# Reshaping a minibinder for an ArnR1-like protein

The binder covers an exposed strand near the target's N-terminus and a neighbouring, largely hydrophobic helical surface. The target is an ArnR1-like winged helix-turn-helix domain-containing protein from unclassified Candidatus Bathyarchaeota, possibly represented by just one domain. All structures and binding outcomes here are computed, and none comes from an assay.

Target sequence: MSGEDTVEVIVTYQGLEVKFSGDIDEVVRFFLEFLNKMLPNYALVSRLSLTTDLEKLLQEVEGILAITPEGLIVTFAQELLGEREAILLHLVKTYIGYQLGQLDKDFMPISDIISTTRGKPSSSAGRLSELVQMNWVERVGRGEYRITTYGIKSFSEEVLPKIKALL

Starting minibinder, 89 residues: SSPEILTVKIRAPSSFSRRDVSRAVIRLGIVLRNLPFDEDDGPAAYAFVELSERDGEYEIELELGRANERARELFVRELLRVLEFLRRN

Folding the sequences together gives this model.
């Protein structure tokens, strides 16, 4: 490893200064160990894999969803989507917003789904039931829905290419 | 600095893409602006990130003031996510 590939992280907390140097993998490990000692109750290892999957999703939705300080916005005419695809897009949008800290919840009530997709109540309920049966979406409460991990992967593989073809 | 303030400075070589570093910092800034601070902490509850470039290196400076457990968790999570993003790109 050359010096040009070396990352440094300097942490100052409670009057202590600690410096970590190395390749990015070493620095991440050292920083995580340091934080576990200083900020107990962080179960951070399991979140690293979710963080990697989120970064891939963000790259994939570039040009479809835009991140703004006020939240995520849809950047194309979503009227071009079928109702199922529109529901999934907004549930993915909600998932991302929650992961970025812009939303308090990773699910949507059906009233918000109908409003944002401009769908009919009976039609939206039917589409959500189908998505639940497919395990793309799960019901997390009375009239409350969230995209599953399987749903996110399936959205990326089957829906995103169709959306990008419309652009 | 105050004992409650967490300061993190990341120095990365210019071999990292300026575009990727800038995008990572912008995303981090959005998360930091939306951290769920307690209203009772007032101006002591804050976070920011700055990006600078000097002598062929990038320097990302982060600061987290007084924070509850959830705000600290989100701050750390996003910091690790930025580091992972830089590793992959």
């Amino acid at each position: 490893m050359s010096g040009e590939d070396t990352v440094e992280v300097i942490v100052t907390y409670q009057g202590l200064e600690v410096k970590f140097s190395g390749d990015i993998d070493e620095v991440v490990r050292f920083f995580l160990e340091f934080l576990n000692k200083m900020l107990p109750n962080y179960a951070l290892v399991s979140r690293l894999s979710l963080t990697t999957d989120l970064e891939k999703l963000l790259q994939e939705v570039e040009g479809i969803l835009a991140i703004t300080p006020e939240g995520l916005i849809v950047t194309f005419a979503q009227e071009l989507l079928g109702e199922r695809e529109a529901i999934l897009l907004h549930l993915v949008k909600t998932y991302i917003g929650y992961q970025l800290g812009q939303l308090d919840k990773d699910f949507m009530p059906i009233s918000d789904i109908i409003s944002t997709t401009r769908g009919k109540p009976s039609s939206s309920a039917g589409r959500l039931s189908e998505l639940v049966q497919m395990n793309w979406v799960e019901r997390v409460g009375r009239g409350e829905y969230r995209i599953t991990t399987y749903g996110i992967k399936s959205f990326s593989e089957e829906v995103l290419p169709k959306i990008k073809a419309l652009l | 600095s105050s004992p409650e303030i967490l300061t993190v400075k990341i120095r990365a070589p210019s071999s990292f893409s300026r575009r990727d570093v800038s995008r990572a910092v912008i995303r981090l800034g959005i998360v930091l602006r939306n951290l769920p601070f307690d209203e009772d902490d007032g101006p002591a509850a804050y976070a920011f990130v700055e990006l600078s470039e000097r002598d062929g290196e990038y320097e990302i400076e982060l600061e987290l003031g007084r924070a509850n457990e959830r705000a600290r968790e989100l701050f750390v999570r996003e910091l690790l996510r930025v580091l992972e993003f830089l590793r992959r790109n």

At the start, the binder's first strand pairs with the target strand from Glu8 to Thr12. Its second helix lies over target Ile24, Val28, Phe31, Leu32 and Leu35, while its first helix reaches toward target Glu62 and Gln102. Each candidate is made from, and compared with, the best design so far, called the working design.

## Arginine 72 to isoleucine

Changing arginine 72 to isoleucine, in the second helix, leaves predicted binding about the same. Arg72 rests against target Leu39, which the shorter isoleucine only grazes. Elsewhere, binder Phe16 gains target Ile24 while binder Val76 loses target Tyr42, so gains and losses may cancel. Arg72 stays.

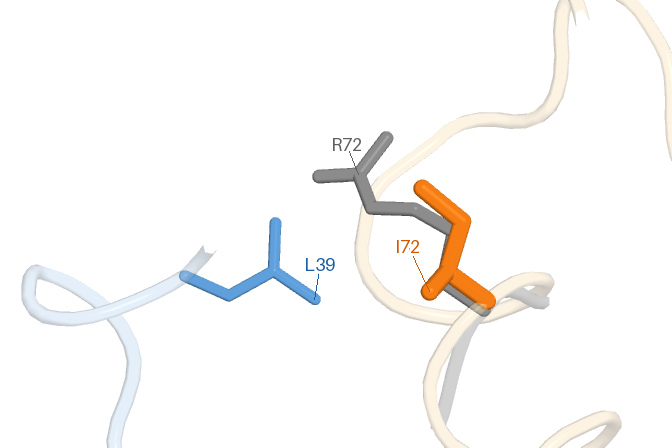
Arginine 72 to isoleucine near target Leu39, with the old side chain gray, the new one orange and target residues blue, as in all close-ups. Throughout, dashed lines are the polar contacts of just the one model drawn; the text follows the consensus of the predictions, so the two can differ.

## Asparagine 34 to glutamine

The predicted effect of asparagine 34 to glutamine, in the first helix, is neutral. Asn34 lies against target Gly101 and Gln102. The longer amide keeps Gln102 and trades Gly101 for a hydrogen bond to the backbone of target Pro69, apparently an even exchange. The replacement is not kept.

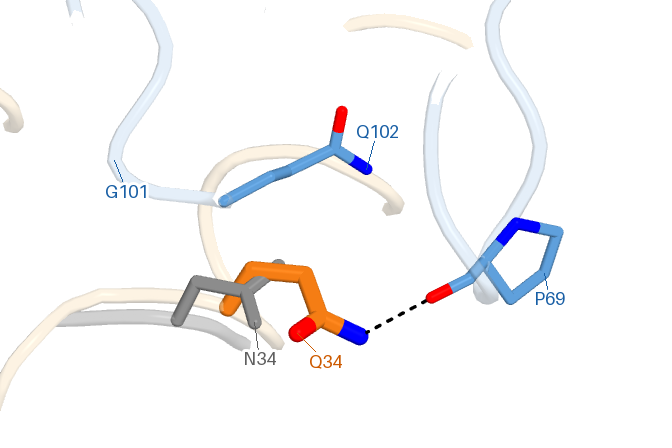
Asparagine 34 to glutamine, with target Pro69, Gly101 and Gln102.

## Threonine 7 to tyrosine

With threonine 7 to tyrosine, in the first strand, the model finds binding about as likely as before. Both residues hydrogen-bond to target Thr12 backbone to backbone, which needs no particular side chain. The ring adds contact with Thr12, but other contacts lapse, including the salt bridge from binder Arg23 to target Glu62. Thr7 remains.

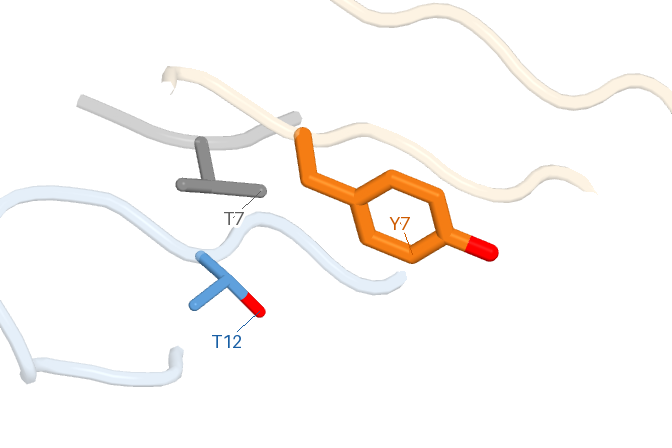
Threonine 7 to tyrosine beside target Thr12.

## Glutamate 4 to arginine

Replacing glutamate 4 with arginine, in the N-terminal loop, is predicted to weaken binding. Glu4 only brushes target Tyr13, yet reversing its charge leaves the model without a reliable placement for the binder. So faint a contact does not explain the loss, and the candidate is dropped.

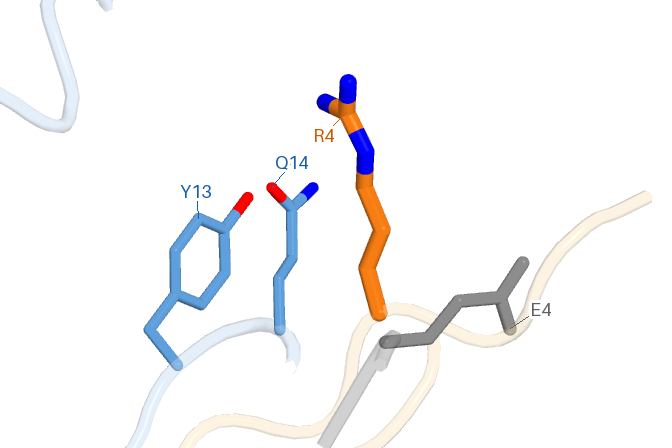
Glutamate 4 to arginine near target Tyr13 and Gln14.

## Isoleucine 10 to glutamine and arginine 88 to glutamine

Together, isoleucine 10 to glutamine and arginine 88 to glutamine have a negative predicted effect, and the binder's position becomes uncertain. Ile10, in the first strand, sits against target Val9, while Arg88, in the second helix, hardly reaches target Thr52. A polar amide beside the valine is a plausible cause, but the replacements are not tested separately. Neither is kept.

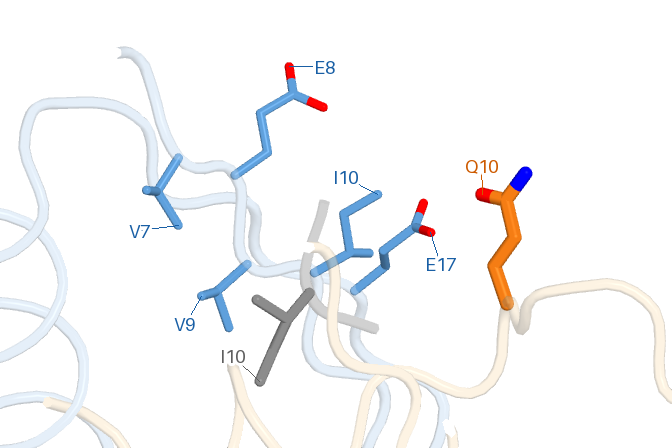
Isoleucine 10 to glutamine, overlaid on the earlier pose, with target Val7, Glu8, Val9 and Ile10.

## Valine 76 to leucine

Valine 76 to leucine, in the second helix, is predicted to strengthen binding. Val76 touches target Leu35 and Tyr42, whereas leucine meets target Phe31 as the binder repositions. Binder Arg72 now hydrogen-bonds to and lies against target Tyr13, and the first helix loses contacts with target Glu62, Leu100 and Gln102. The longer hydrophobic side chain probably seats the second helix better on this nonpolar surface. This becomes the working design.

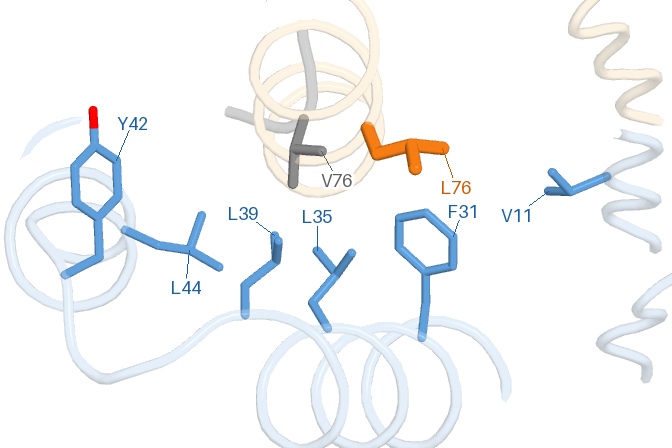
Valine 76 to leucine among target Val11, Phe31, Leu35 and Tyr42.

## Proline 13 to arginine and phenylalanine 85 to asparagine

A candidate combining proline 13 to arginine with phenylalanine 85 to asparagine is less likely to bind, by the model. Pro13, in the loop after the first strand, nestles against target Glu4 through Val7. Arginine exchanges that for a backbone hydrogen bond to Thr6 as the binder moves. In the second helix, Phe85 skims target Glu55 and asparagine makes no lasting contact. Losing the proline's fit may matter, though either replacement could be responsible. Both are discarded.

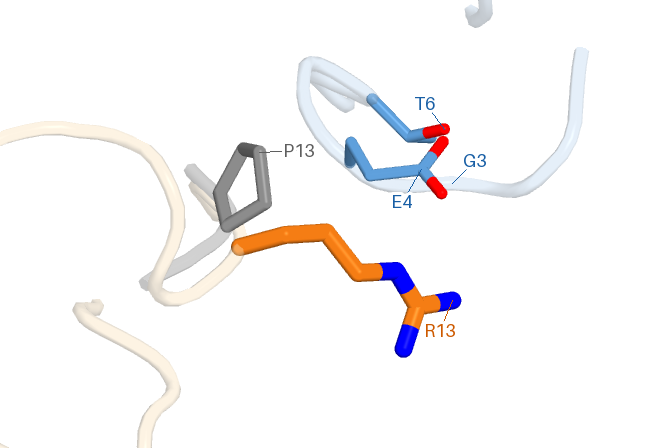
Proline 13 to arginine, with target Gly3, Glu4 and Thr6.

## Serine 15 to glycine

Predicted binding weakens with serine 15 to glycine, in the same loop. Serine lightly touches target Glu4 and Asp5, and glycine retains only a trace of contact with Glu4. Glycine may loosen the loop, and it removes a hydroxyl near acidic side chains, but the contacts alone say little. Ser15 stays.

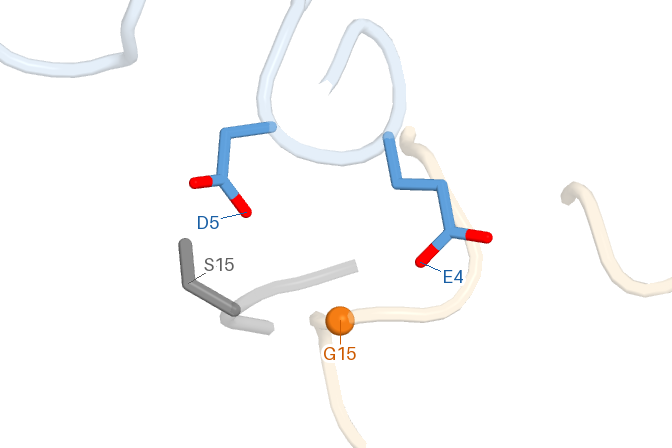
Serine 15 to glycine near target Glu4 and Asp5.

## Leucine 74 to phenylalanine and glutamate 84 to aspartate

The predicted effect is positive for leucine 74 to phenylalanine together with glutamate 84 to aspartate, both in the second helix. Leu74 grazes target Tyr42, but Phe74 has no persistent partner. Glu84 grazes target Val28, while Asp84 lies near the like-charged target Glu55. Neither local change explains the gain. The binder does resettle, bringing its Leu76 onto target Leu35 and taking its Arg77 off target Leu39. Both replacements enter the working design.

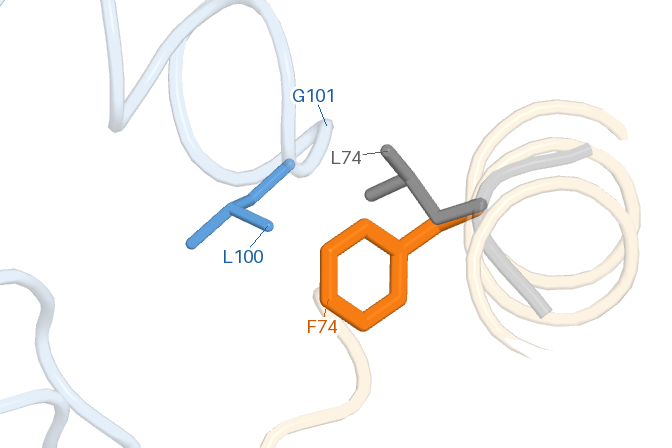
Leucine 74 to phenylalanine, with target Leu100 and Gly101.

## Phenylalanine 74 to tyrosine

Phenylalanine 74 to tyrosine makes little difference to predicted binding. Neither ring holds a contact with the target, so the added hydroxyl has no evident partner there. The binder moves, gaining a backbone hydrogen bond between its Pro3 and target Gln14 but bringing its Arg81 near the like-charged target Arg47. Phe74 is retained.

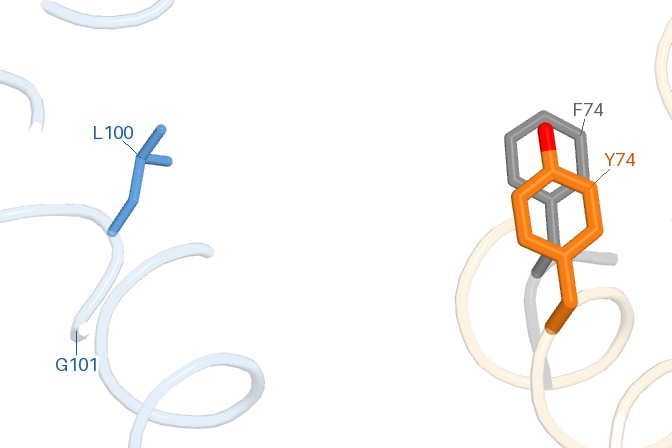
Phenylalanine 74 to tyrosine, with target Leu100 and Gly101.

## Leucine 86 to tyrosine and arginine 88 to glycine

Pairing leucine 86 to tyrosine with arginine 88 to glycine is predicted to weaken binding greatly, and no dependable complex emerges. Near the end of the second helix, Leu86 and Arg88 only brush target Ile24 and Glu55, respectively. Such slight contacts do not account for the result. A bulky ring or a helix-destabilizing glycine might disturb the binder itself. The pair is set aside.

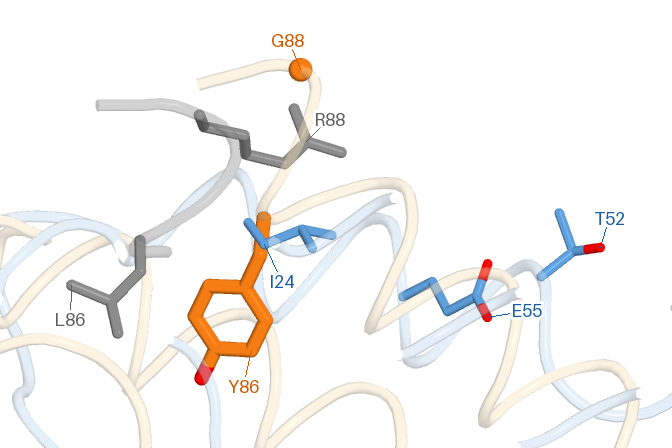
Leucine 86 to tyrosine and arginine 88 to glycine, with target Ile24, Thr52 and Glu55.

## Arginine 70 to leucine

By the model, arginine 70 to leucine leaves the likelihood of binding essentially unchanged. Early in the second helix, neither side chain engages the target consistently, which may be why removing the charge matters little even though the binder's placement changes. Arg70 stays.

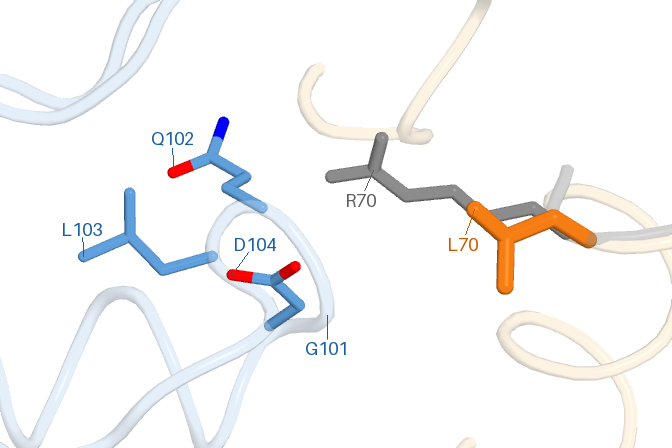
Arginine 70 to leucine, with target Gly101, Gln102, Leu103 and Asp104.

## Arginine 77 to asparagine and leucine 83 to glutamate

Arginine 77 to asparagine plus leucine 83 to glutamate, both in the second helix, has a strongly negative predicted effect, with no trustworthy docked position. In the working design, Arg77 sits near the like-charged target Arg47, and Leu83 presses against target Val9 and Phe31. Putting a carboxylate into that hydrophobic site is the likelier problem, although the pair cannot establish it. Neither replacement goes forward.

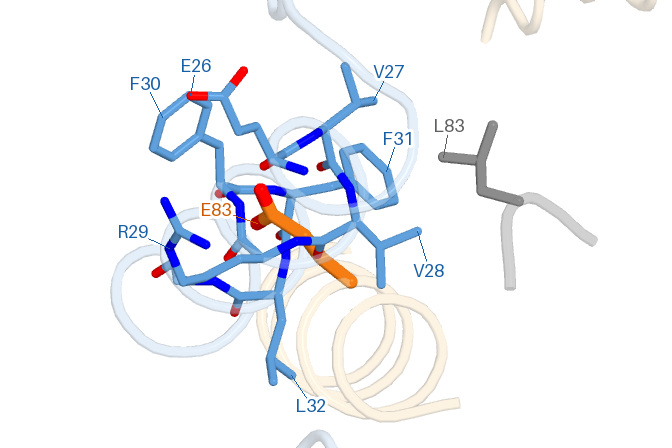
Leucine 83 to glutamate, overlaid on the earlier pose, with target Val28, Phe31 and Leu32.

## Arginine 77 to tyrosine and arginine 87 to tyrosine

With arginine 77 to tyrosine and arginine 87 to tyrosine, the binder is far less likely to bind, by the model, and cannot be placed with confidence. Arg77 has the same charged neighbour as before. Arg87, late in the second helix, lies along target Ile24, Asp25 and Val28 and forms a salt bridge with Asp25. Tyrosine cannot supply that charge pairing, which may contribute, but a ring at 77 could also fit poorly. Both arginines remain.

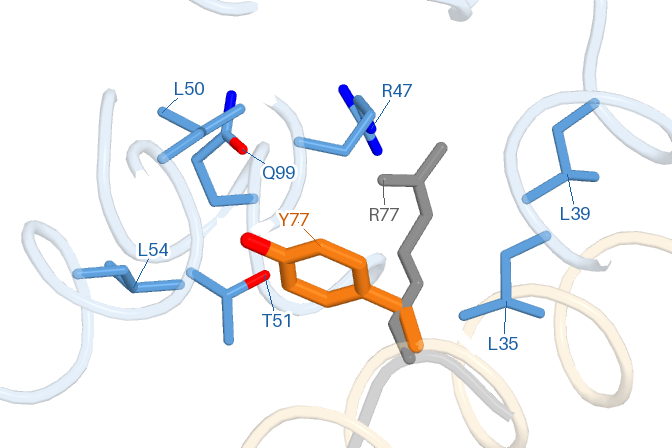
Arginine 77 to tyrosine, overlaid on the earlier pose, with target Leu35, Leu39 and Arg47.

## Asparagine 68 to proline

Asparagine 68 to proline, in the loop just before the second helix, is predicted to strengthen binding. Neither residue maintains contact with the target, so direct contacts offer no explanation. Proline restricts the backbone and may steady the start of the helix, and the binder does adopt a different placement. Pro68 joins the working design.

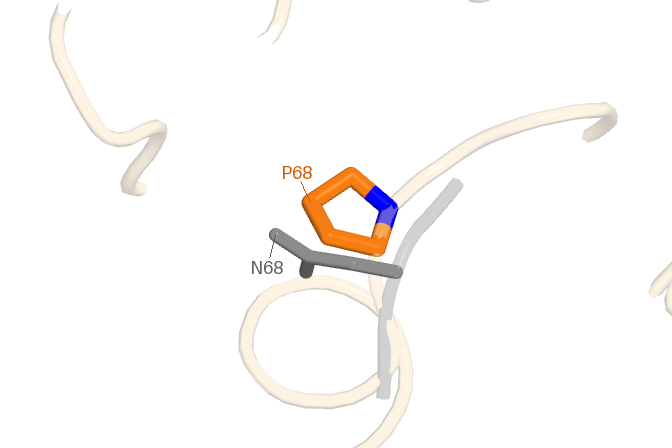
Asparagine 68 to proline, with no target residue near enough to be drawn.

## Lysine 9 to tryptophan and arginine 77 to valine

Binding is predicted to strengthen with lysine 9 to tryptophan and arginine 77 to valine. In the first strand, Trp9 keeps the lysine's backbone hydrogen bond to target Ile10 and lays its broad ring against target Glu8 and Ile10. Arg77, by now against target Leu39 and Leu44, gives way to a valine touching target Tyr42. Binder Val8 loses contact with target Val11. Covering more of the strand and placing a small nonpolar group on the helical surface could both help, so the credit stays with the pair. Both are carried forward.

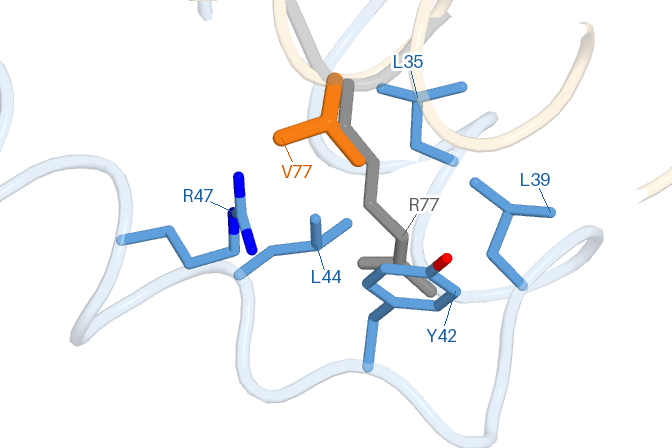
Arginine 77 to valine among target Leu35, Leu39, Tyr42, Leu44 and Arg47.

## Leucine 80 to tyrosine

The predicted effect of leucine 80 to tyrosine, in the second helix, is negligible. Leu80 contacts target Phe31, Leu32 and Leu35. Tyrosine keeps these and reaches target Val28, while binder Val8 regains target Val11. The site seems to have room for a ring without rewarding it, and Leu80 stays.

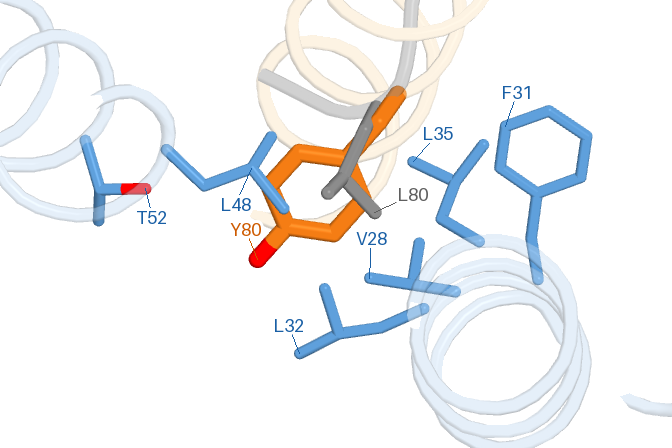
Leucine 80 to tyrosine among target Val28, Phe31, Leu32 and Leu35.

## The final design

The best design carries Trp9, Pro68, Phe74, Leu76, Val77 and Asp84. It is predicted to bind far better than the starting design, and its interface is modelled with confidence.

Final sequence: SSPEILTVWIRAPSSFSRRDVSRAVIRLGIVLRNLPFDEDDGPAAYAFVELSERDGEYEIELELGRAPERAREFFLVELLRVLDFLRRN

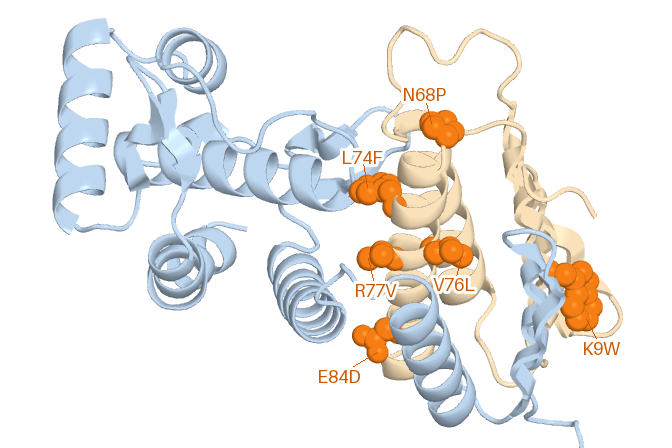
The whole final complex, with the target pale blue, the binder pale orange and side chains that differ from the start as orange spheres.

## What this target wants from a binder

The predictions favor a binder that pairs with the target's exposed strand and covers the adjacent hydrophobic surface with a helix. Binder residues 7, 9 and 11 supply backbone hydrogen bonds to target Thr12, Ile10 and Glu8. Trp9 adds a broad ring, Ile10 a nonpolar partner for target Val9, and Arg11 a salt bridge to target Glu8. In the following loop, compact Pro13 fits against target Glu4 through Val7, Ser15 hydrogen-bonds to target Asp5, and aromatic Phe16 meets target Val7 and Ile24.

On the second helix, the model favors leucines at 76, 79, 80 and 83, covering target Tyr13, Phe31, Leu32 and Leu35, with a small hydrophobic residue at 77 beside target Tyr42. Longer polar side chains border this patch: binder Glu69 hydrogen-bonds to target Tyr13 and Gln14, and binder Arg87 pairs with target Asp25. Proline just before the helix is favored without any lasting target contact, while the first helix holds no firm contacts in the final complex.

The predictions argue against arginine at binder position 4 and glycine at 15. Less certainly, because the evidence comes from paired replacements, they discourage polar or charged residues at 10 and 83, removing Pro13 or Arg87, and combining tyrosine at 86 with glycine at 88. Added bulk at 7 or 80 makes more contact but brings no predicted gain.